The target is phosphomannomutase from Candidatus Wolfebacteria.

Target sequence: MNTSPFVDEYVSFLNGFLRDDAKTLDVVFDCSSGATGPIMEALREKGKRKKEKREWAILNGQPDGNFPNHAPDPLHAGSLRALQKSVVSNGADIGVIFDADGDRVFFVDDKGRFVDPDVVAYLLLWSLRPNRFVTDAKDGWLVRRQSLDFTRDESLLGAKRIAGKTGHYAMKHAMRKNGAEFGCERSGHYYFKNFFYCDSGIMAAVAVLNALARLPYALSEFVDLLPETYRSPEINVPVSSSIAPAGLFAHIERTYKKDAKAISKIDGIAMDFADPDWWFNVRLSNTESLVRLNVEARDKATYDAQLKKLTTVLKRGIK

Starting minibinder sequence: MEEKKEKLMEFFKQFVEQFEELEEKDDDDDEDNEEKEQYLKAIVKFFKKILDDYEEYKEEQKKE

Structure prediction before any mutation:
């Protein structure tokens, strides 16, 4: 069976979205021995056939269901090591890593540092300039506050964030319902209205390369200009099978409602606060008997205090 | 542009159908191609995912 005509047609489509100035970036791709390898190889070769300078290195480009070099999940311990080293040793502008299926994508800056998905999403918002975009209820401070002072980009002041429920079907549904042009999740999924609302790691990579080509500085410099925040890992608290989640969420709401700037119940409960500036989300796991907590604050004192308080409330409320 | 995207999806559909026809005719005398078989399955899976998303999009257009 000859796959070349089908791959070539898709590559021609993808190449049409790459900016001319993005085609000259030095990029390292790690395809995780998965489905994106053949596509990225062909996309690189298309540049050579058109006599473009396309300085791309491709790691793990051969599909192999045994995943011989690292786990297919980019977030598994050790998965990024080869990409990070290659970016630095090659002097590349950016590293890109796909999961095995090509649904998720993550990035490494020119100094070999993992770039937080919230920073990637913010970069894409800056570049794509959507009127409306969808995120899940646990997206980070940068995306929740993309119109804050540090950006001073008036086009971002007009963008409307819409919180959606976690999961690709719920994200696409929220995008269609709200006319949103873009969607993102911290899990490394990015959704594009202009591609049938499909989440695509390769489309996201192209969009990031286009954004990077427009930046007046390196990706690491962009990352370093953004304000720091204090963010918890996702904290999992076991619950008994007899727990009544509505009572827990009502208790949390009662505890914090007076000070809250905004409350969303689209996926558990998420609450936003302005002064001090922090947010949290508490939700029930879709597949496990767990309550999941995410907390982020602009300052350490608020973070430490609220993380401790929320953890205590959850542990007592579950008993 | 919309027309070009739809033609692309029809082209991918032809590809997946060709693969499914080959699976039905299973010629099990070719064992030296385990790497080629993994390569083919990976590409088919990749395009099938795009097709599934496109079909979902088409169904939503119809308002059910």
């Amino acid at each position: 069976m000859n796959t070349s005509p089908f791959v070539d047609e898709y590559v021609s489509f993808l190449n049409g979205f790459l900016r001319d100035d993005a085609k000259t970036l030095d990029v390292v791709f790690d395809c995780s021995s998965g489905a994106t390898g053949p596509i990225m190889e062909a996309l690189r070769e298309k540049g050579k056939r058109k006599k473009e300078k396309r300085e791309w290195a491709i790691l793990n480009g051969q599909p192999d269901g045994n995943f011989p070099n690292h786990a297919p999940d980019p977030l598994h311990a050790g998965s990024l090591r080869a990409l990070q080293k290659s970016v630095v040793s090659n002097g590349a502008d950016i590293g890109v890593i796909f999961d095995a299926d090509g649904d998720r994508v993550f990035f490494v800056d020119d100094k070999g540092r993992f770039v937080d998905p919230d920073v990637v999403a913010y970069l894409l918002l800056w570049s794509l300039r959507p009127n409306r975009f969808v995120t899940d209820a646990k997206d980070g401070w940068l995306v929740r506050r993309q119109s804050l002072d540090f950006t001073r980009d008036e086009s971002l002041l007009g963008a409307k964030r819409i919180a959606g429920k976690t999961g690709h079907y719920a994200m696409k549904h929220a995008m269609r319902k709200n006319g949103a042009e873009f969607g993102c999740e911290r899990s490394g999924h990015y959704y594009f209205k202009n591609f049938f609302y499909c989440d695509s790691g390769i489309m996201a990579a192209v969009a990031v390369l286009n954004a990077l080509a427009r930046l007046p500085y390196a990706l690491s410099e962009f990352v370093d200009l953004l304000p720091e925040t204090y963010r918890s890992p996702e904290i999992n608290v076991p619950v008994s099978s007899s727990i009544a989640p509505a009572g827990l969420f009502a208790h949390i709401e009662r505890t914090y409602k007076k000070d809250a700037k905004a409350i969303s119940k689209i996926d558990g409960i998420a609450m936003d606060f302005a002064d001090p500036d922090w947010w949290f989300n508490v939700r029930l796991s879709n597949t496990e008997s767990l309550v999941r907590l995410n907390v982020e604050a602009r300052d350490k004192a608020t973070y430490d205090a609220q993380l401790k308080k929320l953890t205590t409330v959850l542990k007592r409320g579950i008993k | 542009m919309e027309e070009k995207k739809e033609k692309l999806m029809e082209f991918f559909k032809q590809f997946v159908e060709q693969f499914e026809e080959l699976e039905e005719k299973d010629d099990d005398d070719d064992e030296d191609n385990e790497e080629k078989e993994q390569y083919l399955k990976a590409i088919v899976k990749f395009f099938k995912k795009i097709l599934d998303d496109y079909e979902e999009y088409k169904e939503e257009q119809k308002k059910e």

All structures and binding outcomes described here are computational predictions rather than measurements.

The first step introduces Asp53Ser/Glu56Gly into the binder's second helix, where both original residues form salt bridges with target Lys172. The pair has essentially no predicted effect on binding, so the starting sequence remains the working design. Ser53 hydrogen-bonds to target Lys172 and the Phe196 backbone, which may offset the lost bridges, as may removing a negative charge near target Asp199.

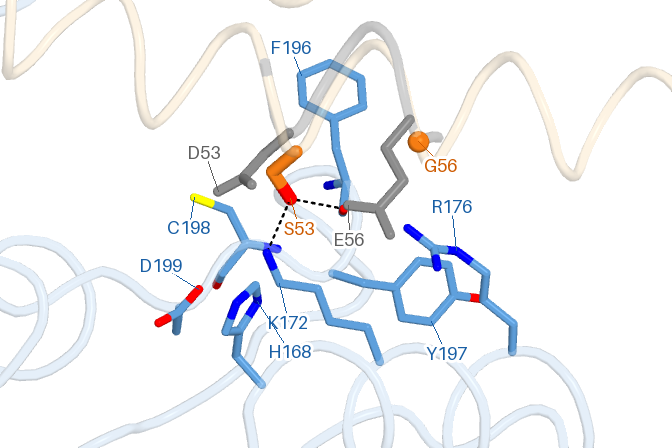
Asp53Ser/Glu56Gly near target Lys172, Phe196 and Asp199, with old side chains in gray, new ones in orange and target residues in blue. Only one of the repeated predictions is pictured each time, with dashes for its possible hydrogen bonds; only those that persist from model to model count as bonds in the text.

Leu8Phe/Tyr54His alters both helices. Leu8 lies against target Glu9, Tyr10 and Phe13, and Tyr54 against target Phe196. Predicted binding worsens sharply, and the pair is discarded. The variant cannot be placed reliably on the target. Crowding at position 8 or a poorer contact at 54 could be responsible.

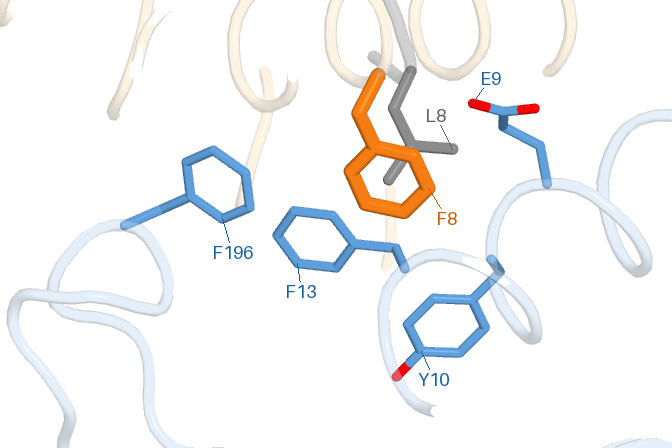
Leu8Phe beside target Glu9, Tyr10, Phe13 and Phe196.

Phe11Glu replaces a first-helix ring that touches target Pro5, Phe6 and Glu9. We would expect this variant to bind on par with the working design, which stays unchanged. The glutamate still meets target Phe6 but sits near the like-charged Glu9. That this is tolerated suggests the ring contributes little.

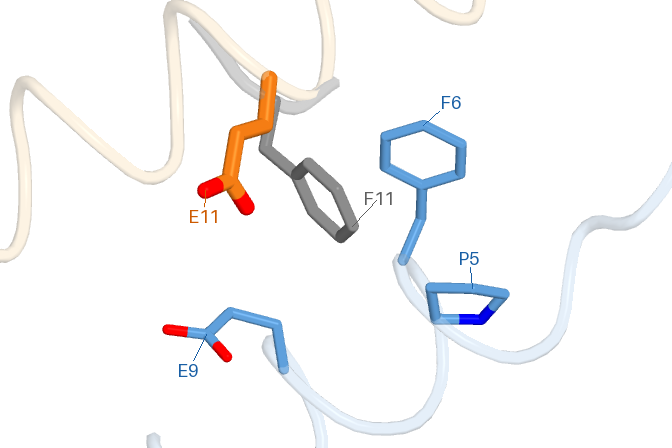
Phe11Glu with target Pro5, Phe6 and Glu9.

In the second helix, Phe46Tyr/Glu60Asp changes a ring nestled among target Tyr10, Ala35, Ile39 and Ile202, and an acid resting against target Arg176. The predicted result is no appreciable change, and neither substitution is kept. Tyr46 retains those neighbors and hydrogen-bonds to target Tyr10, while Asp60 forms a salt bridge with Arg176. These polar bonds may only repay the cost of displacing water.

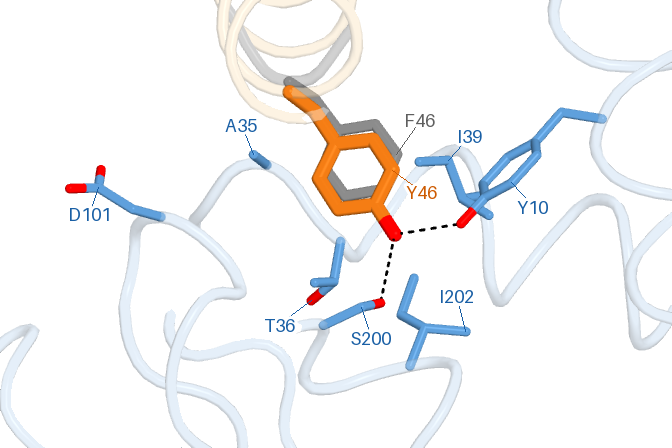
Phe46Tyr among target Tyr10, Ala35, Ile39 and Ile202.

Glu60Gln neutralizes the same acid beside target Arg176. It has little effect on modelled binding and is not adopted. Glutamine preserves the contact, so a charge here appears unnecessary.

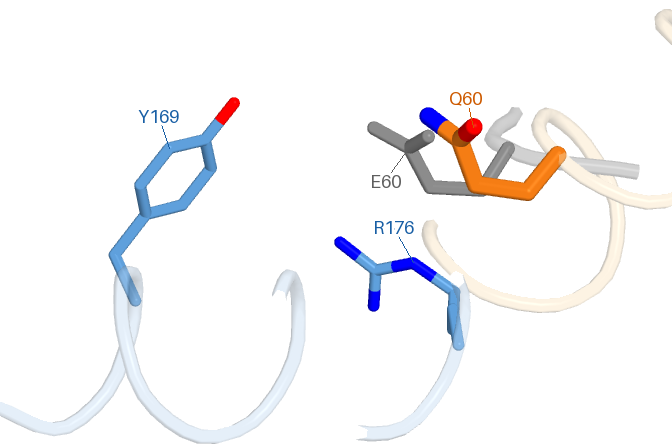
Glu60Gln near target Tyr169 and Arg176.

Gln38Asp/Leu40Ala lies earlier in the second helix, where Gln38 hydrogen-bonds to the backbone of target Gly65 and Leu40 touches target Met1. Predicted binding holds, and the working design stands. Asp38 has no lasting partner, Ala40 only grazes target Thr3, and binder Glu64 gains a salt bridge to target Arg176. The two original contacts are probably peripheral.

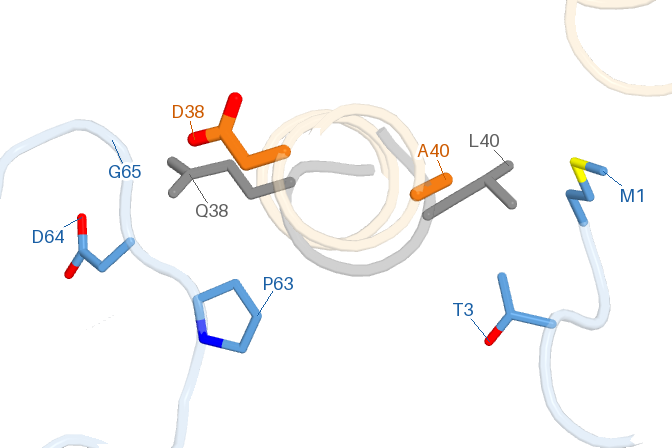
Gln38Asp/Leu40Ala with target Met1, Thr3 and Gly65.

Phe19Val shrinks a first-helix side chain that meets target Met1. Binding is expected to match that of the working design, and the substitution is set aside. Valine still reaches the methionine, so a small hydrophobic group seems sufficient.

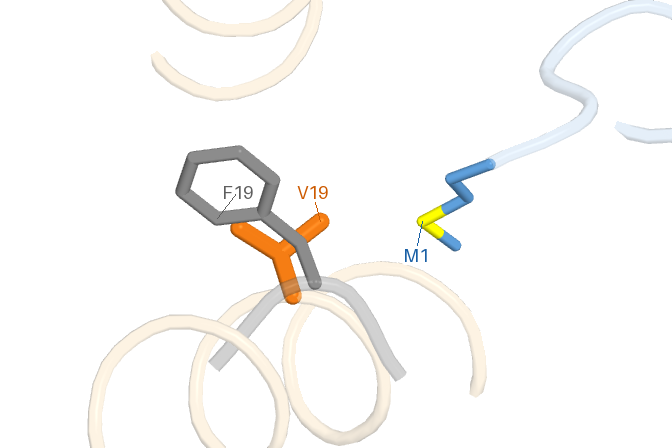
Phe19Val beside target Met1.

Near the start of the first helix, Lys5Ile replaces a lysine that hydrogen-bonds to the backbone of target Asn194 and leans on Phe196. The prediction is a large gain in binding, and this variant becomes the working design. Ile5 gives up the hydrogen bond but contacts both target Phe13 and Phe196. A branched hydrocarbon probably suits these two rings better than a flexible, charged chain does. Elsewhere, binder Met1 reaches target Phe17, while binder Lys49 loses its salt bridge to target Asp199 and binder Ile50 its contact with target Tyr10.

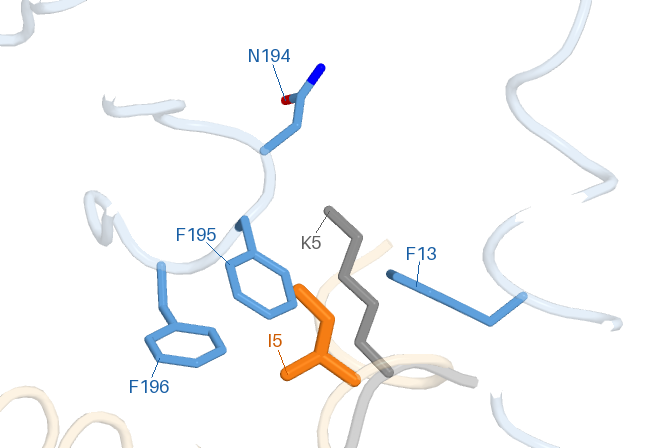
Lys5Ile with target Phe13, Asn194 and Phe196.

Leu8Lys/Phe47Met changes the leucine beside target Glu9, Tyr10 and Phe13, together with a second-helix ring touching target Phe6, Val7, Tyr10 and Ile39. The pair greatly weakens predicted binding and is dropped. No dependable bound arrangement emerges. Burying a charge and removing an aromatic ring are both plausible causes, and their effects cannot be separated.

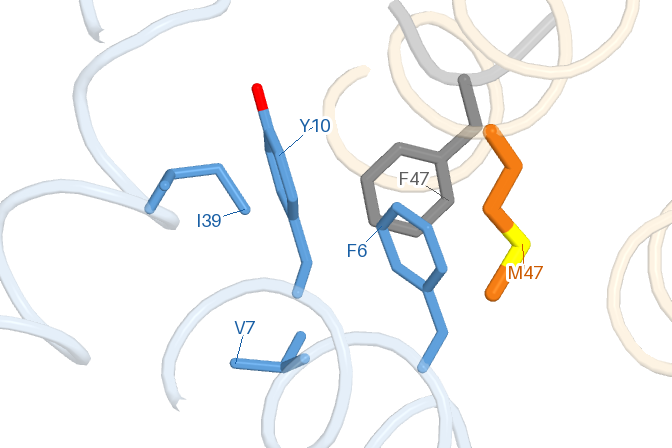
Phe47Met among target Phe6, Val7, Tyr10 and Ile39.

Glu34Lys reverses the charge of a second-helix residue with no persistent target contact. Computed binding holds, and the glutamate stays. Lysine finds no partner either, consistent with a position outside the interface.

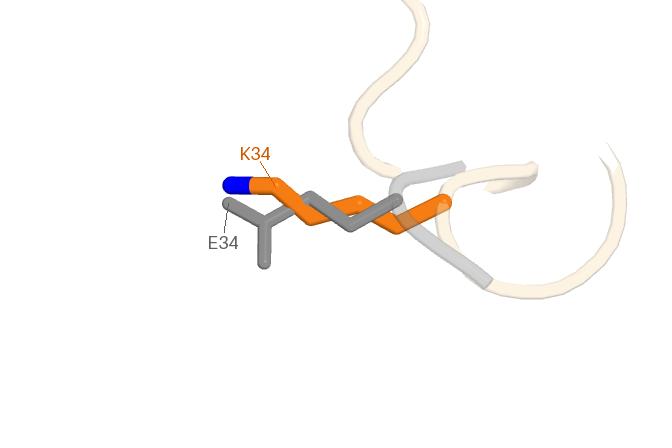
Glu34Lys, with no target residue near enough to be drawn.

Phe46Met/Phe47Trp replaces neighboring rings. In the working design, Phe46 touches target Tyr10 and Ala35, and Phe47 touches target Phe6, Val7, Tyr10 and Ile39. We would expect this variant to bind more strongly, and both substitutions join Lys5Ile in the working design. Met46 meets target Ala35 and Ile39, while Trp47 covers target Phe6, Val7 and Tyr10. The flexible methionine may make room for the broader tryptophan, although neither can be credited alone. Binder Lys7 also gains a salt bridge to target Glu9 and binder Gln14 reaches target Phe6, whereas binder Ile43 loses touch with target Thr3 and Val7.

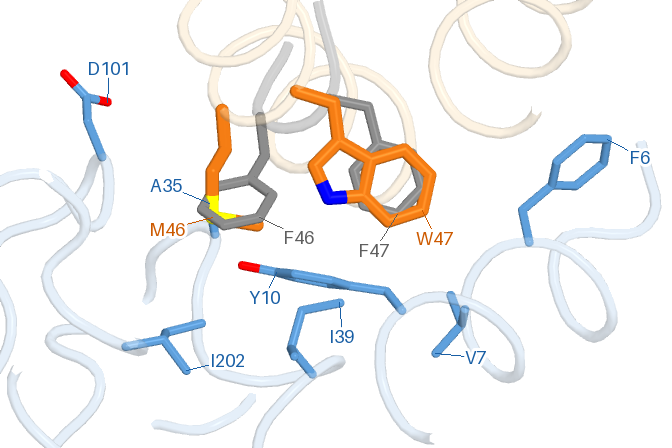
Phe46Met/Phe47Trp with target Phe6, Val7, Tyr10, Ala35 and Ile39.

Leu8Glu/Glu64Met exchanges the leucine lying against target Glu9, Tyr10 and Phe13, and the terminal glutamate paired with target Arg176. The computed outcome is a large loss of binding, and the pair is rejected. The complex is too uncertain for contacts to be assigned. An acid between aromatic rings and beside target Glu9 is a likely cause, but the change at position 64 may contribute.

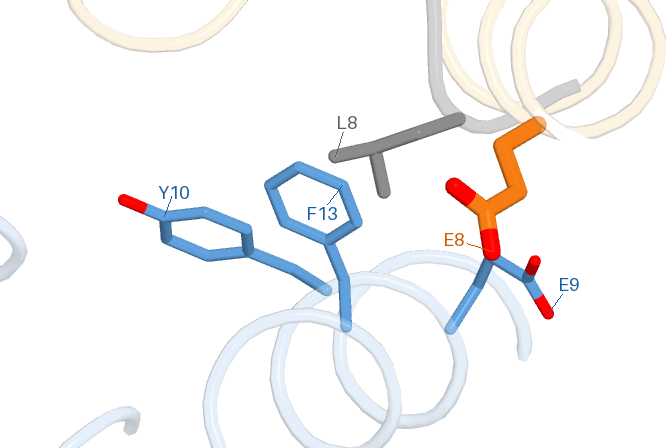
Leu8Glu beside target Glu9, Tyr10 and Phe13.

Met1Asn alters the binder's first residue, which has no stable target contact in the current working design. It leaves predicted binding about the same and is not retained. Asn1 merely brushes target Asn194, as might be expected of a loose chain end.

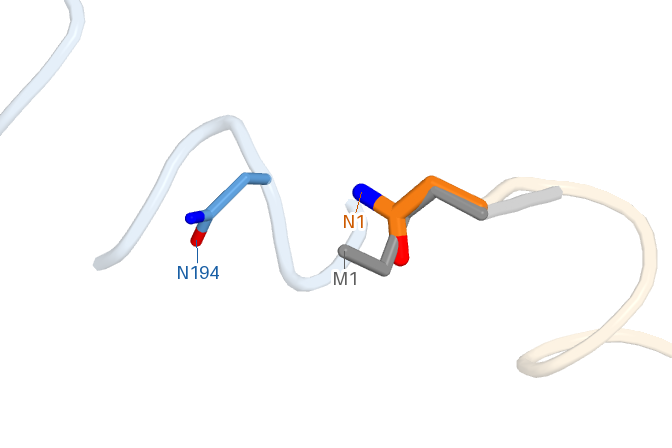
Binder Met1Asn near target Asn194.

Phe15Met/Ile43Thr spans both helices, with Phe15 resting on target Met1, Thr3 and Phe6, and Ile43 on target Pro38. Modelled binding worsens greatly, so both original residues stay. Met15 keeps the same partners, but Thr43 makes no sustained contact, and binder Ile50 parts from target Cys198. The smaller, polar threonine may leave hydrophobic surface uncovered, though losing the ring at position 15 could matter as much.

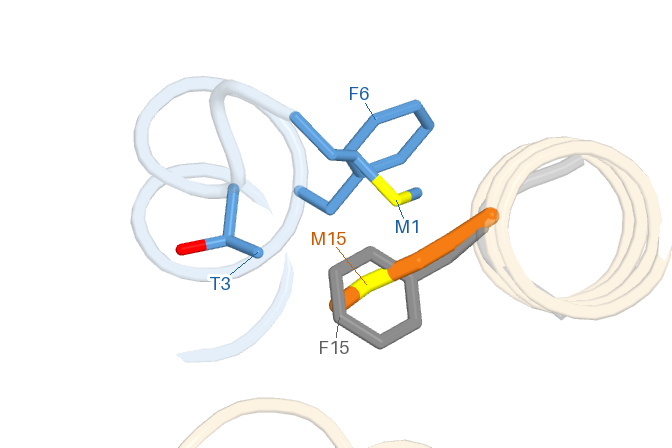
Phe15Met with target Met1, Thr3 and Phe6.

Ile50Tyr enlarges a second-helix residue that contacts target Phe195, Phe196 and Cys198. Expected binding is on par with that of the working design, and isoleucine is kept. Tyr50 still meets target Phe195 and Cys198 and hydrogen-bonds to Ser200. Binder Met46 trades target Ile39 for Thr36 and Ile202, while binder Ile43 loses target Pro38 and binder Glu64 its salt bridge, so gains and losses may cancel.

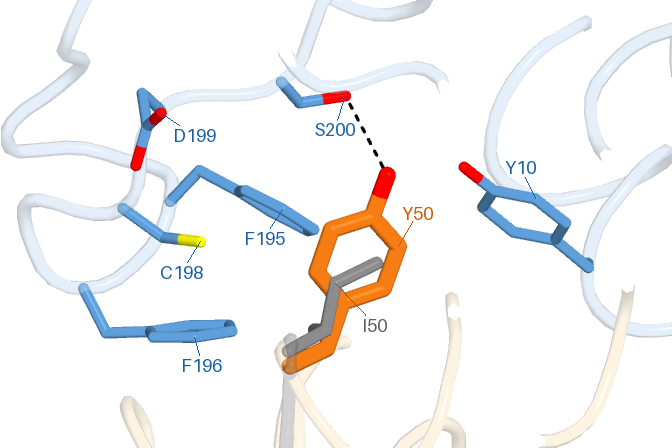
Ile50Tyr among target Phe195, Phe196, Cys198 and Ser200.

The best design overall carries Lys5Ile/Phe46Met/Phe47Trp. It is predicted to bind far more strongly than the starting sequence, through a confidently modelled interface.

Final sequence: MEEKIEKLMEFFKQFVEQFEELEEKDDDDDEDNEEKEQYLKAIVKMWKKILDDYEEYKEEQKKE

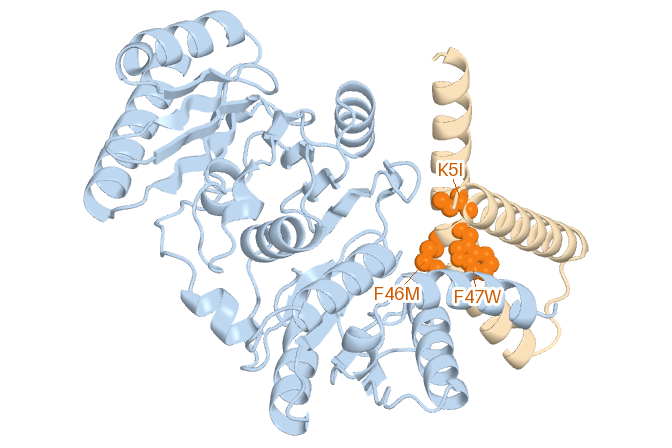
The whole final complex, with the target in pale blue, the binder in pale orange and the side chains of Lys5Ile/Phe46Met/Phe47Trp as orange spheres.

For this target, the predictions favor hydrophobic coverage of its Phe6, Tyr10, Phe13 and Phe196. The clearest preference is at binder position 5, for a branched, nonpolar side chain spanning target Phe13 and Phe196. Positions 46 and 47 do best as a pair, with a flexible methionine toward target Ala35 and Ile39 and a broad tryptophan over target Phe6, Val7 and Tyr10.

The predictions also favor keeping binder Leu8, since every variant with an aromatic or charged residue there fares far worse, although each carries a second substitution. Replacing binder Phe15 and Ile43 together with smaller or more polar residues is likewise best avoided. Binder positions 1, 11, 19, 34, 38, 40, 50, 53, 56 and 60 tolerate the changes tried, and extra hydrogen bonds or salt bridges do not reliably help. Predicted affinity responds most to well-fitting nonpolar side chains on the target's aromatic surface.